# Mutating a minibinder against YlbF

The target is the cell fate regulator YlbF (YheA/YmcA/DUF963 family) from Eubacteriales: MSSDVFEKARALGRSIVESEEFKEVQKCENAMIGNPDAQALLKKFHELQQAQKEKQKKGQSLTKEEARDFEQVQLKIVENKTIKAFSDAQEKFQNMMNEVMKIIKESGMKAVKE

The starting binder has 93 residues: SELEEELDEIADEFDDILMEIQDLVNEAPEEFKEEAKKIRHLFMVNLSLYKYYVDELKKGNEEAIANIEFYIGPLEQLAEEAEELKEEVKESN

Co-folded model of the target and the binder:
């Protein structure tokens, strides 16, 4: 009885990873990881974020120039085509997973009301 | 505003988590480093987009709220994956 619940959960898990939404996320992820411009932007973002965190620990604020540099890196990240493709694919996959969870909840609620 | 302050506090929490993920990348045995680096990479993408849209909201673009919300889930999921990897590293010792 409880083993049947687990077997169905495993079957659902297999269906999820075989979905077009999941495959597209993986495809876009691989393209982004392999894109030198995307990698350079994310490395720069990481460096700036660590520098900002170190200044916060010392009670310091970013200079006007530092804040502008950070904003420019963020803008380039959001404009990068492989990062945008990944973000769009991730959003579609998240929407699919939200629908899966909604279906599970609604099916359980219907069964209880009977 | 209160919402903007809450979103900044959330960003600070994720900043701390990214620092922990970086520690995992630096300290993990070689067999775990590629997975840790992948988690860090994906976390940085989502965090950078989260922060971009929080800044857009502060500039008056209220449509950014929906974008902001989409990045919280992936950030939480990746943080959980990092914790699971940390436990695998401990168990491999």
């Amino acid at each position: 009885m409880s083993s049947d619940v687990f077997e169905k959960a495993r079957a659902l898990g297999r269906s999820i990873v075989e979905s077009e939404e999941f495959k597209e996320v993986q495809k876009c992820e691989n393209a982004m990881i392999g894109n030198p411009d995307a990698q350079a932007l994310l490395k720069k973002f990481h460096e700036l974020q660590q520098a900002q965190k170190e200044k916060q620990k010392k009670g310091q604020s970013l200079t006007k120039e530092e804040a502008r540099d950070f904003e420019q890196v963020q803008l380039k990240i959001v404009e990068n085509k492989t990062i945008k493709a990944f973000s769009d694919a991730q959003e579609k996959f998240q929407n699919m997973m939200n629908e899966v969870m909604k279906i599970i909840k609604e099916s359980g609620m219907k069964a209880v009301k009977e | 505003s209160e919402l903007e302050e809450e979103l900044d506090e959330i960003a600070d929490e994720f900043d701390d988590i990214l620092m922990e993920i970086q520690d995992l990348v630096n300290e993990a045995p070689e067999e775990f480093k590629e997975e840790a680096k992948k988690i860090r990479h994906l976390f940085m993408v989502n965090l950078s987009l989260y922060k971009y849209y929080v800044d857009e909201l502060k500039k008056g673009n209220e449509e950014a709220i929906a974008n902001i919300e989409f990045y919280i889930g992936p950030l939480e999921q990746l943080a959980e994956e990092a914790e699971e990897l940390k436990e695998e590293v401990k168990e491999s010792n």

The site is helical, with hydrophobic target residues such as Leu42, Phe45, Val78 and Phe86 among polar and charged ones. The binder's helix 2 supplies most of the contact, helped by helices 1 and 3.

All structures and outcomes here are computed predictions, untested by experiment. Every mutation is in the binder, and each variant is compared with the reference, the best design so far.

## Glutamine 22 to arginine

Gln22, on helix 1, hydrogen-bonds to target His46. Is arginine here a good idea or a bad one for binding?

A bad one: predicted binding drops, and the reference stays. The binder adopts a different pose, with Arg22 meeting target Glu91 and Gln94. The longer, positive side chain may prefer an acidic partner to histidine.

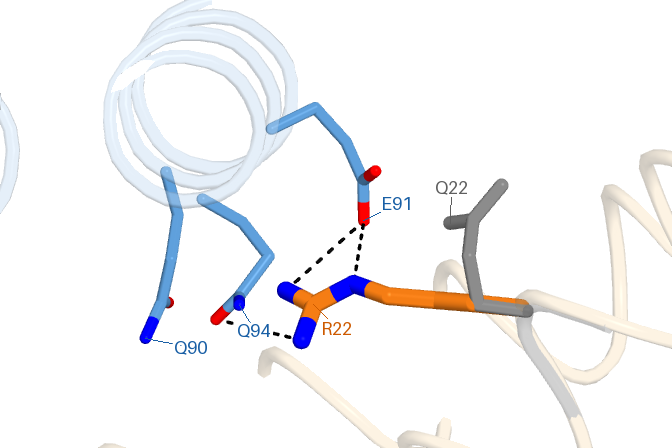
Glutamine 22 to arginine near target Glu91 and Gln94, with the old binder overlaid on the new pose (old side chain gray, new orange, target residues blue). The close-ups each come from a single predicted structure, whose polar contacts are dashed; the text follows the consensus of the predictions, so the two can differ.

## Leucine 47 to methionine, leucine 49 to phenylalanine

On helix 2, Leu47 grazes target Phe45 and Gln49, while Leu49 rests against target Val78. Do these mutations leave binding unchanged?

No, predicted binding goes up, and this becomes the reference. Met47 leans on target Phe45, and Phe49 spans target Val78, Ile83 and Ser87. The ring plausibly covers more surface, though this variant cannot separate the two mutations.

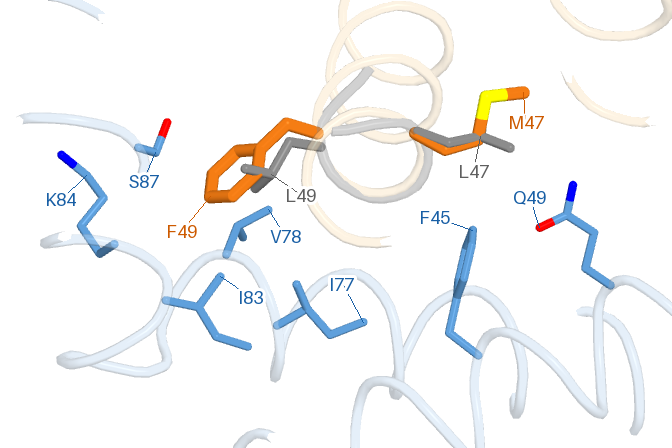
Leucine 47 to methionine and leucine 49 to phenylalanine, with target Phe45, Val78, Ile83 and Ser87.

## Phenylalanine 70 to arginine

Phe70, on helix 3, lies against target Glu91 and Gln94. Will arginine let the binder engage more strongly?

No, far less strongly in the prediction, so Phe70 stays. No reliable pose emerges, leaving no contacts to explain the loss.

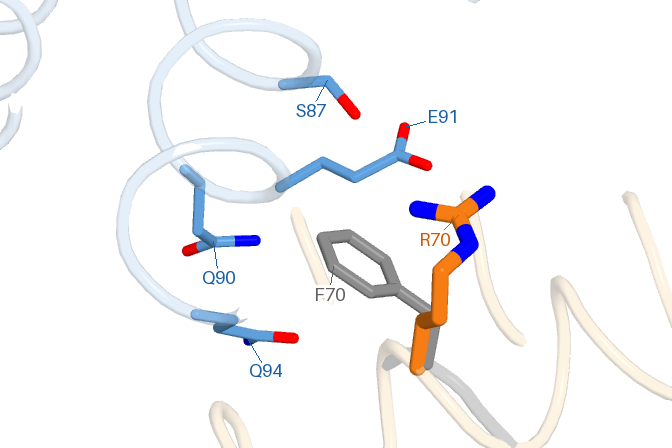
Phenylalanine 70 to arginine, overlaid on the earlier pose near target Glu91 and Gln94.

## Methionine 47 to leucine

Met47 touches target Phe45. Is a return to leucine worth synthesizing for tighter binding?

Yes, likely: predicted binding improves, giving a new reference. Leu47 keeps that contact, while binder Asp15 and Leu18 gain contacts with target Gln49, perhaps because helix 1 settles closer. Only Phe49 now differs from the start, so it earns credit for the gain so far.

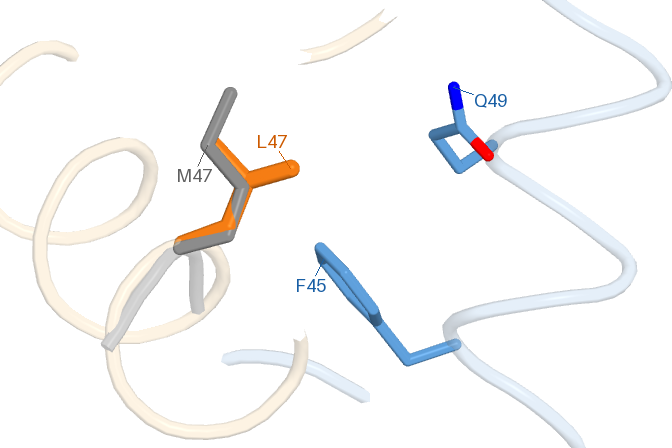
Methionine 47 to leucine beside target Phe45 and Gln49.

## Glutamate 35 to lysine, proline 74 to valine

Glu35, on helix 2, has no lasting target contact; Pro74, on helix 3, sits against target Gln90 and Gln94. Is changing both a good idea?

No, computed binding falls, and neither mutation is kept. The pose changes, bringing Val74 to target His46, while Lys35 finds no steady partner. Losing proline may unseat helix 3, but its effect is not isolated.

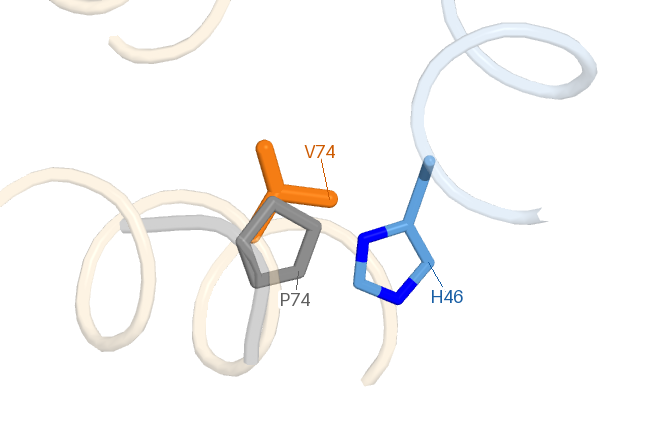
Proline 74 to valine near target His46, with the old binder overlaid on the new pose.

## Aspartate 16 to asparagine, methionine 19 to valine, phenylalanine 70 to arginine

On helix 1, Asp16 forms a salt bridge with target Lys53, and Met19 skims target Gln49 and Lys53. Phe70 contacts target Gln90, Glu91 and Gln94. Does this trio leave binding unchanged?

No, modelled binding rises, and all three carry forward. Asn16 hydrogen-bonds to target Lys53, and Val19 remains peripheral. Arg70 forms salt bridges with target Asp88 and Glu91 and hydrogen-bonds to Ser87. Its charge suits this acidic patch, but arginine alone fails in the earlier reference, so any benefit seems to depend on the surrounding sequence.

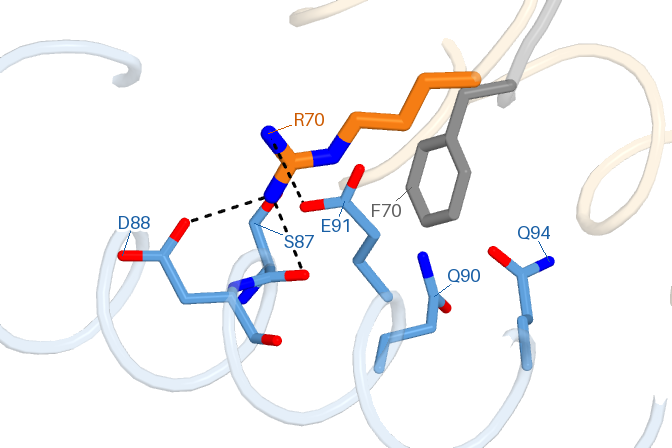
Phenylalanine 70 to arginine with target Ser87, Asp88 and Glu91.

## Phenylalanine 49 to leucine

Phe49 covers target Val78, Ile83 and Ser87. Will leucine give a stronger hold?

No, the expected hold is far weaker, with no dependable pose, and Phe49 stays. Leucine probably fills this patch less fully, although the starting design does dock with it.

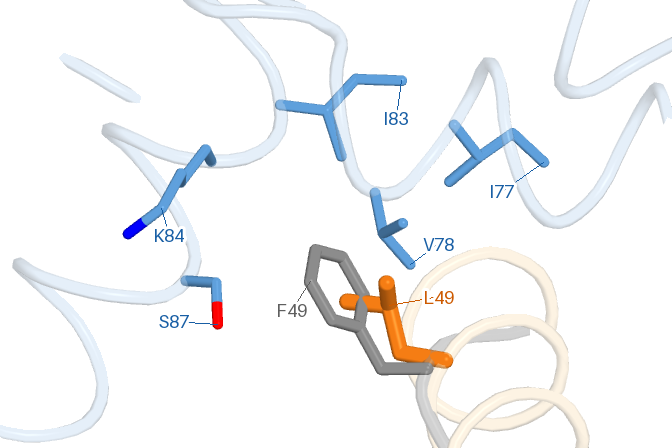
Phenylalanine 49 to leucine, overlaid on the earlier pose near target Val78, Ile83 and Ser87.

## Arginine 40 to alanine, methionine 44 to isoleucine, proline 74 to isoleucine

On helix 2, Arg40 brushes target His46 and Met44 rests against it. Pro74 meets target Gln90 and Gln94. Is this variant worth making?

No, it is predicted to bind far worse and is dropped. Its placement is uncertain, and no single mutation can take the blame.

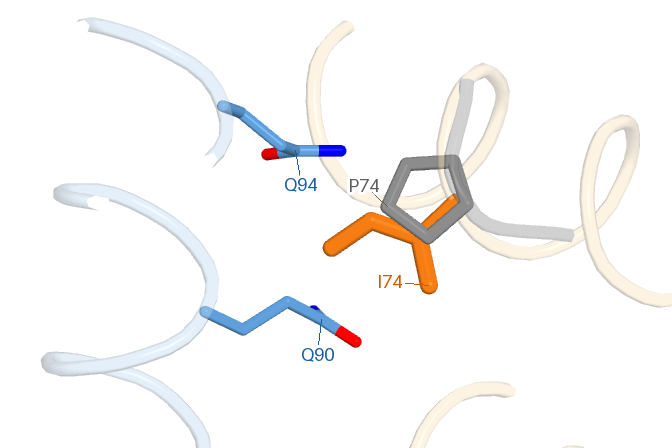
Proline 74 to isoleucine, overlaid on the earlier pose near target Gln90 and Gln94.

## Proline 74 to asparagine

Pro74 sets its ring against target Gln90 and Gln94. Asparagine instead: good idea or bad?

Bad: predicted binding drops steeply, so proline remains. The variant has no trustworthy pose. Proline's compact, rigid ring may provide a local shape that a polar amide cannot.

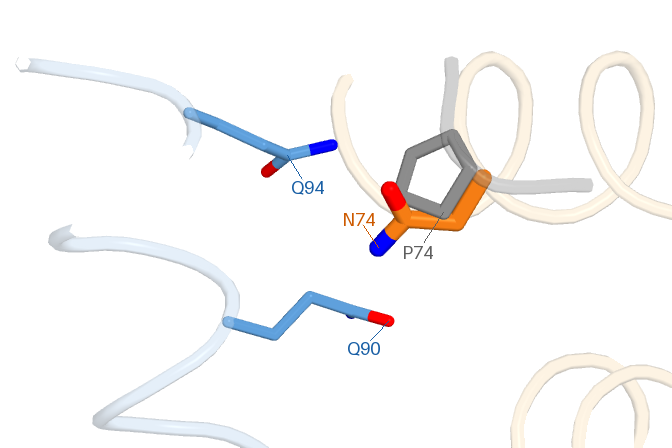
Proline 74 to asparagine, overlaid on the earlier pose near target Gln90 and Gln94.

## Valine 19 to alanine, leucine 47 to phenylalanine

Val19 just reaches target Gln49 and Lys53, and Leu47 contacts target Phe45. Does this pair leave binding unchanged?

Yes, computed binding is about the same, and the reference stands. Ala19 stays marginal, while Phe47 touches target Phe45 and Gln49. Binder Lys51 gains hydrogen bonds, but binder Asp12 loses its salt bridge to target Lys53, so gains and losses may cancel.

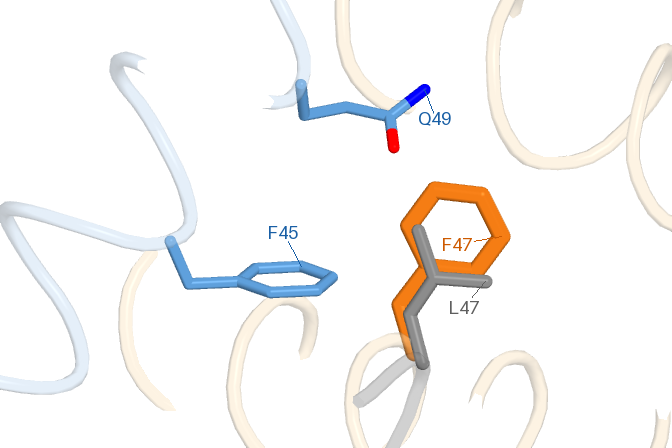
Leucine 47 to phenylalanine beside target Phe45 and Gln49.

## Proline 74 to serine

Pro74 still adjoins target Gln90 and Gln94. Will a small serine let the binder engage more strongly?

No, less strongly as modelled, and it is not kept. Ser74 hardly reaches either glutamine, and binder Arg70 loses its bonds to target Ser87 and Asp88. This suggests that proline helps position helix 3.

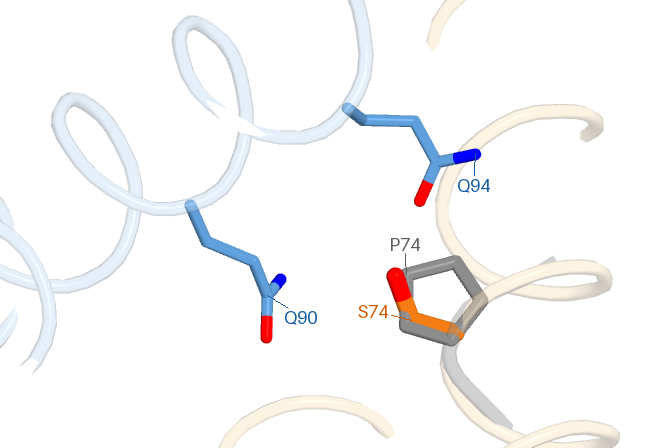
Proline 74 to serine beside target Gln90 and Gln94.

## Methionine 44 to isoleucine

Met44 lies against target His46. Is isoleucine alone worth synthesizing for tighter binding?

Yes, probably: predicted affinity rises, making this the reference. Ile44 contacts target Leu42, Phe45 and His46, and binder Phe49 now also reaches target Ile77. The branched side chain appears to fit this largely hydrophobic surface better.

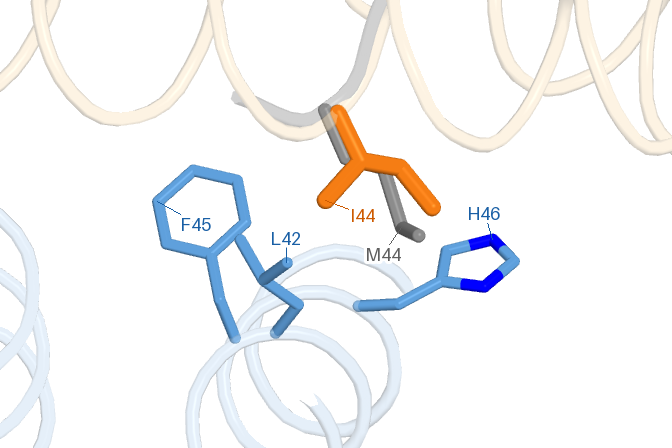
Methionine 44 to isoleucine with target Leu42, Phe45 and His46.

## Glutamine 22 to methionine, phenylalanine 49 to tyrosine, lysine 59 to glutamate

Gln22 now only grazes target His46 and Gln50. Phe49 covers target Ile77, Val78, Ile83 and Ser87, and Lys59, on helix 2, pairs with target Glu71. Are these mutations a good idea?

No, modelled binding falls sharply, and none is kept. Met22 gains packing, but Tyr49 loses target Ile77 and Glu59 faces the like-charged target Glu71. Repulsion and a hydroxyl on a greasy patch could both contribute.

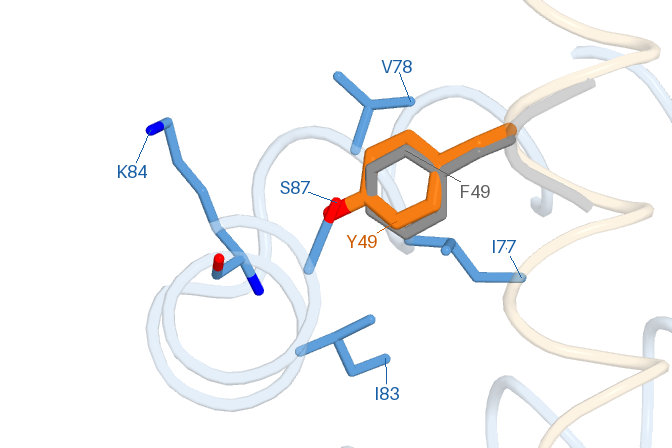
Phenylalanine 49 to tyrosine with target Ile77, Val78, Ile83 and Ser87.

## Leucine 42 to isoleucine, valine 45 to leucine

On helix 2, binder Leu42 touches target Glu29 and Phe86, while Val45 meets target Met32, Leu42 and Phe86. Do these mutations leave binding unchanged?

No, predicted binding goes down, and the reference holds. Ile42 keeps the same partners, but Leu45 trades target Leu42 for Ile83. Binder Asp12 also loses its bonds, so the extra bulk may shift the binder.

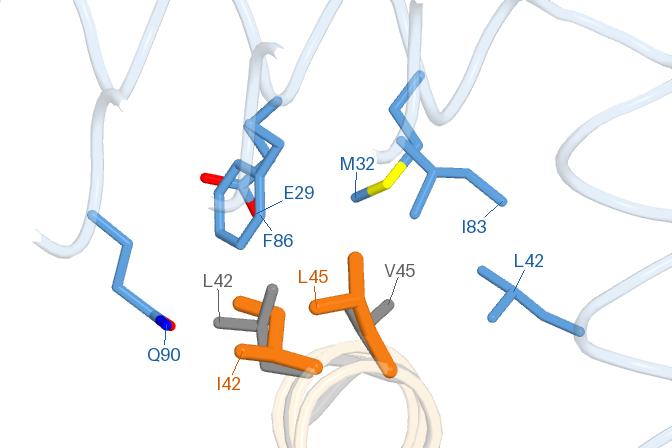
Leucine 42 to isoleucine and valine 45 to leucine, with target Glu29, Met32, Ile83 and Phe86.

## Aspartate 12 to asparagine, glutamine 22 to methionine

Asp12, on helix 1, forms a salt bridge with target Lys53 and a hydrogen bond with Gln56. Gln22 skims target His46 and Gln50. Will this pair strengthen engagement?

No, computed engagement is much weaker, and both are discarded. Met22 rests on target His46, but Asn12 has no stable contact. The lost charge is a plausible cause, though methionine may share the blame.

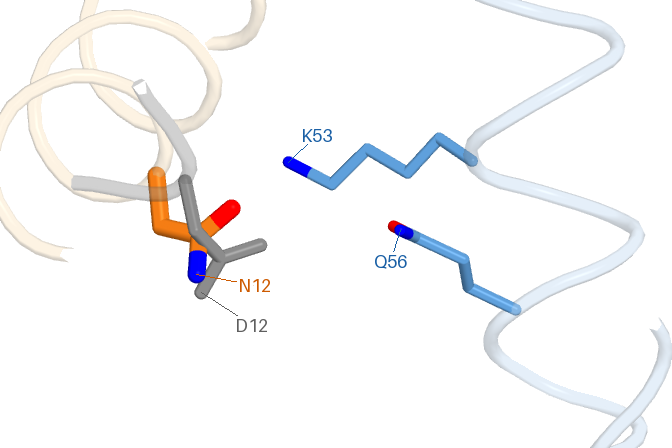
Aspartate 12 to asparagine near target Lys53 and Gln56.

## Tyrosine 52 to asparagine

Tyr52, on helix 2, lies across target Gln74, Leu75 and Val78. Is the asparagine variant worth making?

No, it is expected to bind far worse, so tyrosine stays. Asn52 reaches only target Val78, and helix 1 loses contacts too. A short amide probably cannot replace the ring's broad surface.

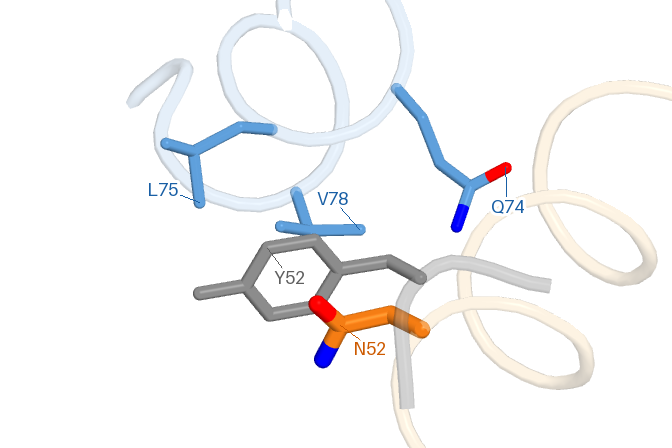
Tyrosine 52 to asparagine with target Gln74, Leu75 and Val78.

## The resulting design

The best design is predicted to bind far better than the start, with a confidently modelled interface. It carries aspartate 16 to asparagine, methionine 19 to valine, methionine 44 to isoleucine, leucine 49 to phenylalanine and phenylalanine 70 to arginine.

Its sequence is: SELEEELDEIADEFDNILVEIQDLVNEAPEEFKEEAKKIRHLFIVNLSFYKYYVDELKKGNEEAIANIERYIGPLEQLAEEAEELKEEVKESN

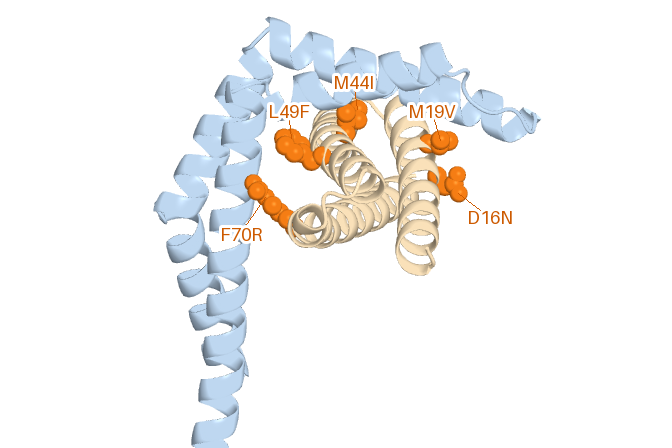
The final complex, with the target pale blue, the binder pale orange and side chains that differ from the start as orange spheres.

## What this target wants

The predictions favor a hydrophobic face on binder helix 2: branched Ile44 and compact Val45 against target Leu42, and aromatic Phe49 and Tyr52 around target Val78. Binder position 47 favors leucine over methionine and appears to tolerate phenylalanine.

Around that core, they favor complementary charges: Asp12 for target Lys53, Lys59 for target Glu71, and Arg70, in the company of binder Asn16, Val19 and Leu47, for target Asp88 and Glu91. Binder position 74 does best as proline.

The predictions argue against shrinking either aromatic residue, replacing Pro74 or placing arginine at position 22. Less certainly, since these changes come with others, they also disfavor enlarging Val45, adding a hydroxyl to Phe49, neutralizing Asp12 and reversing the charge of Lys59.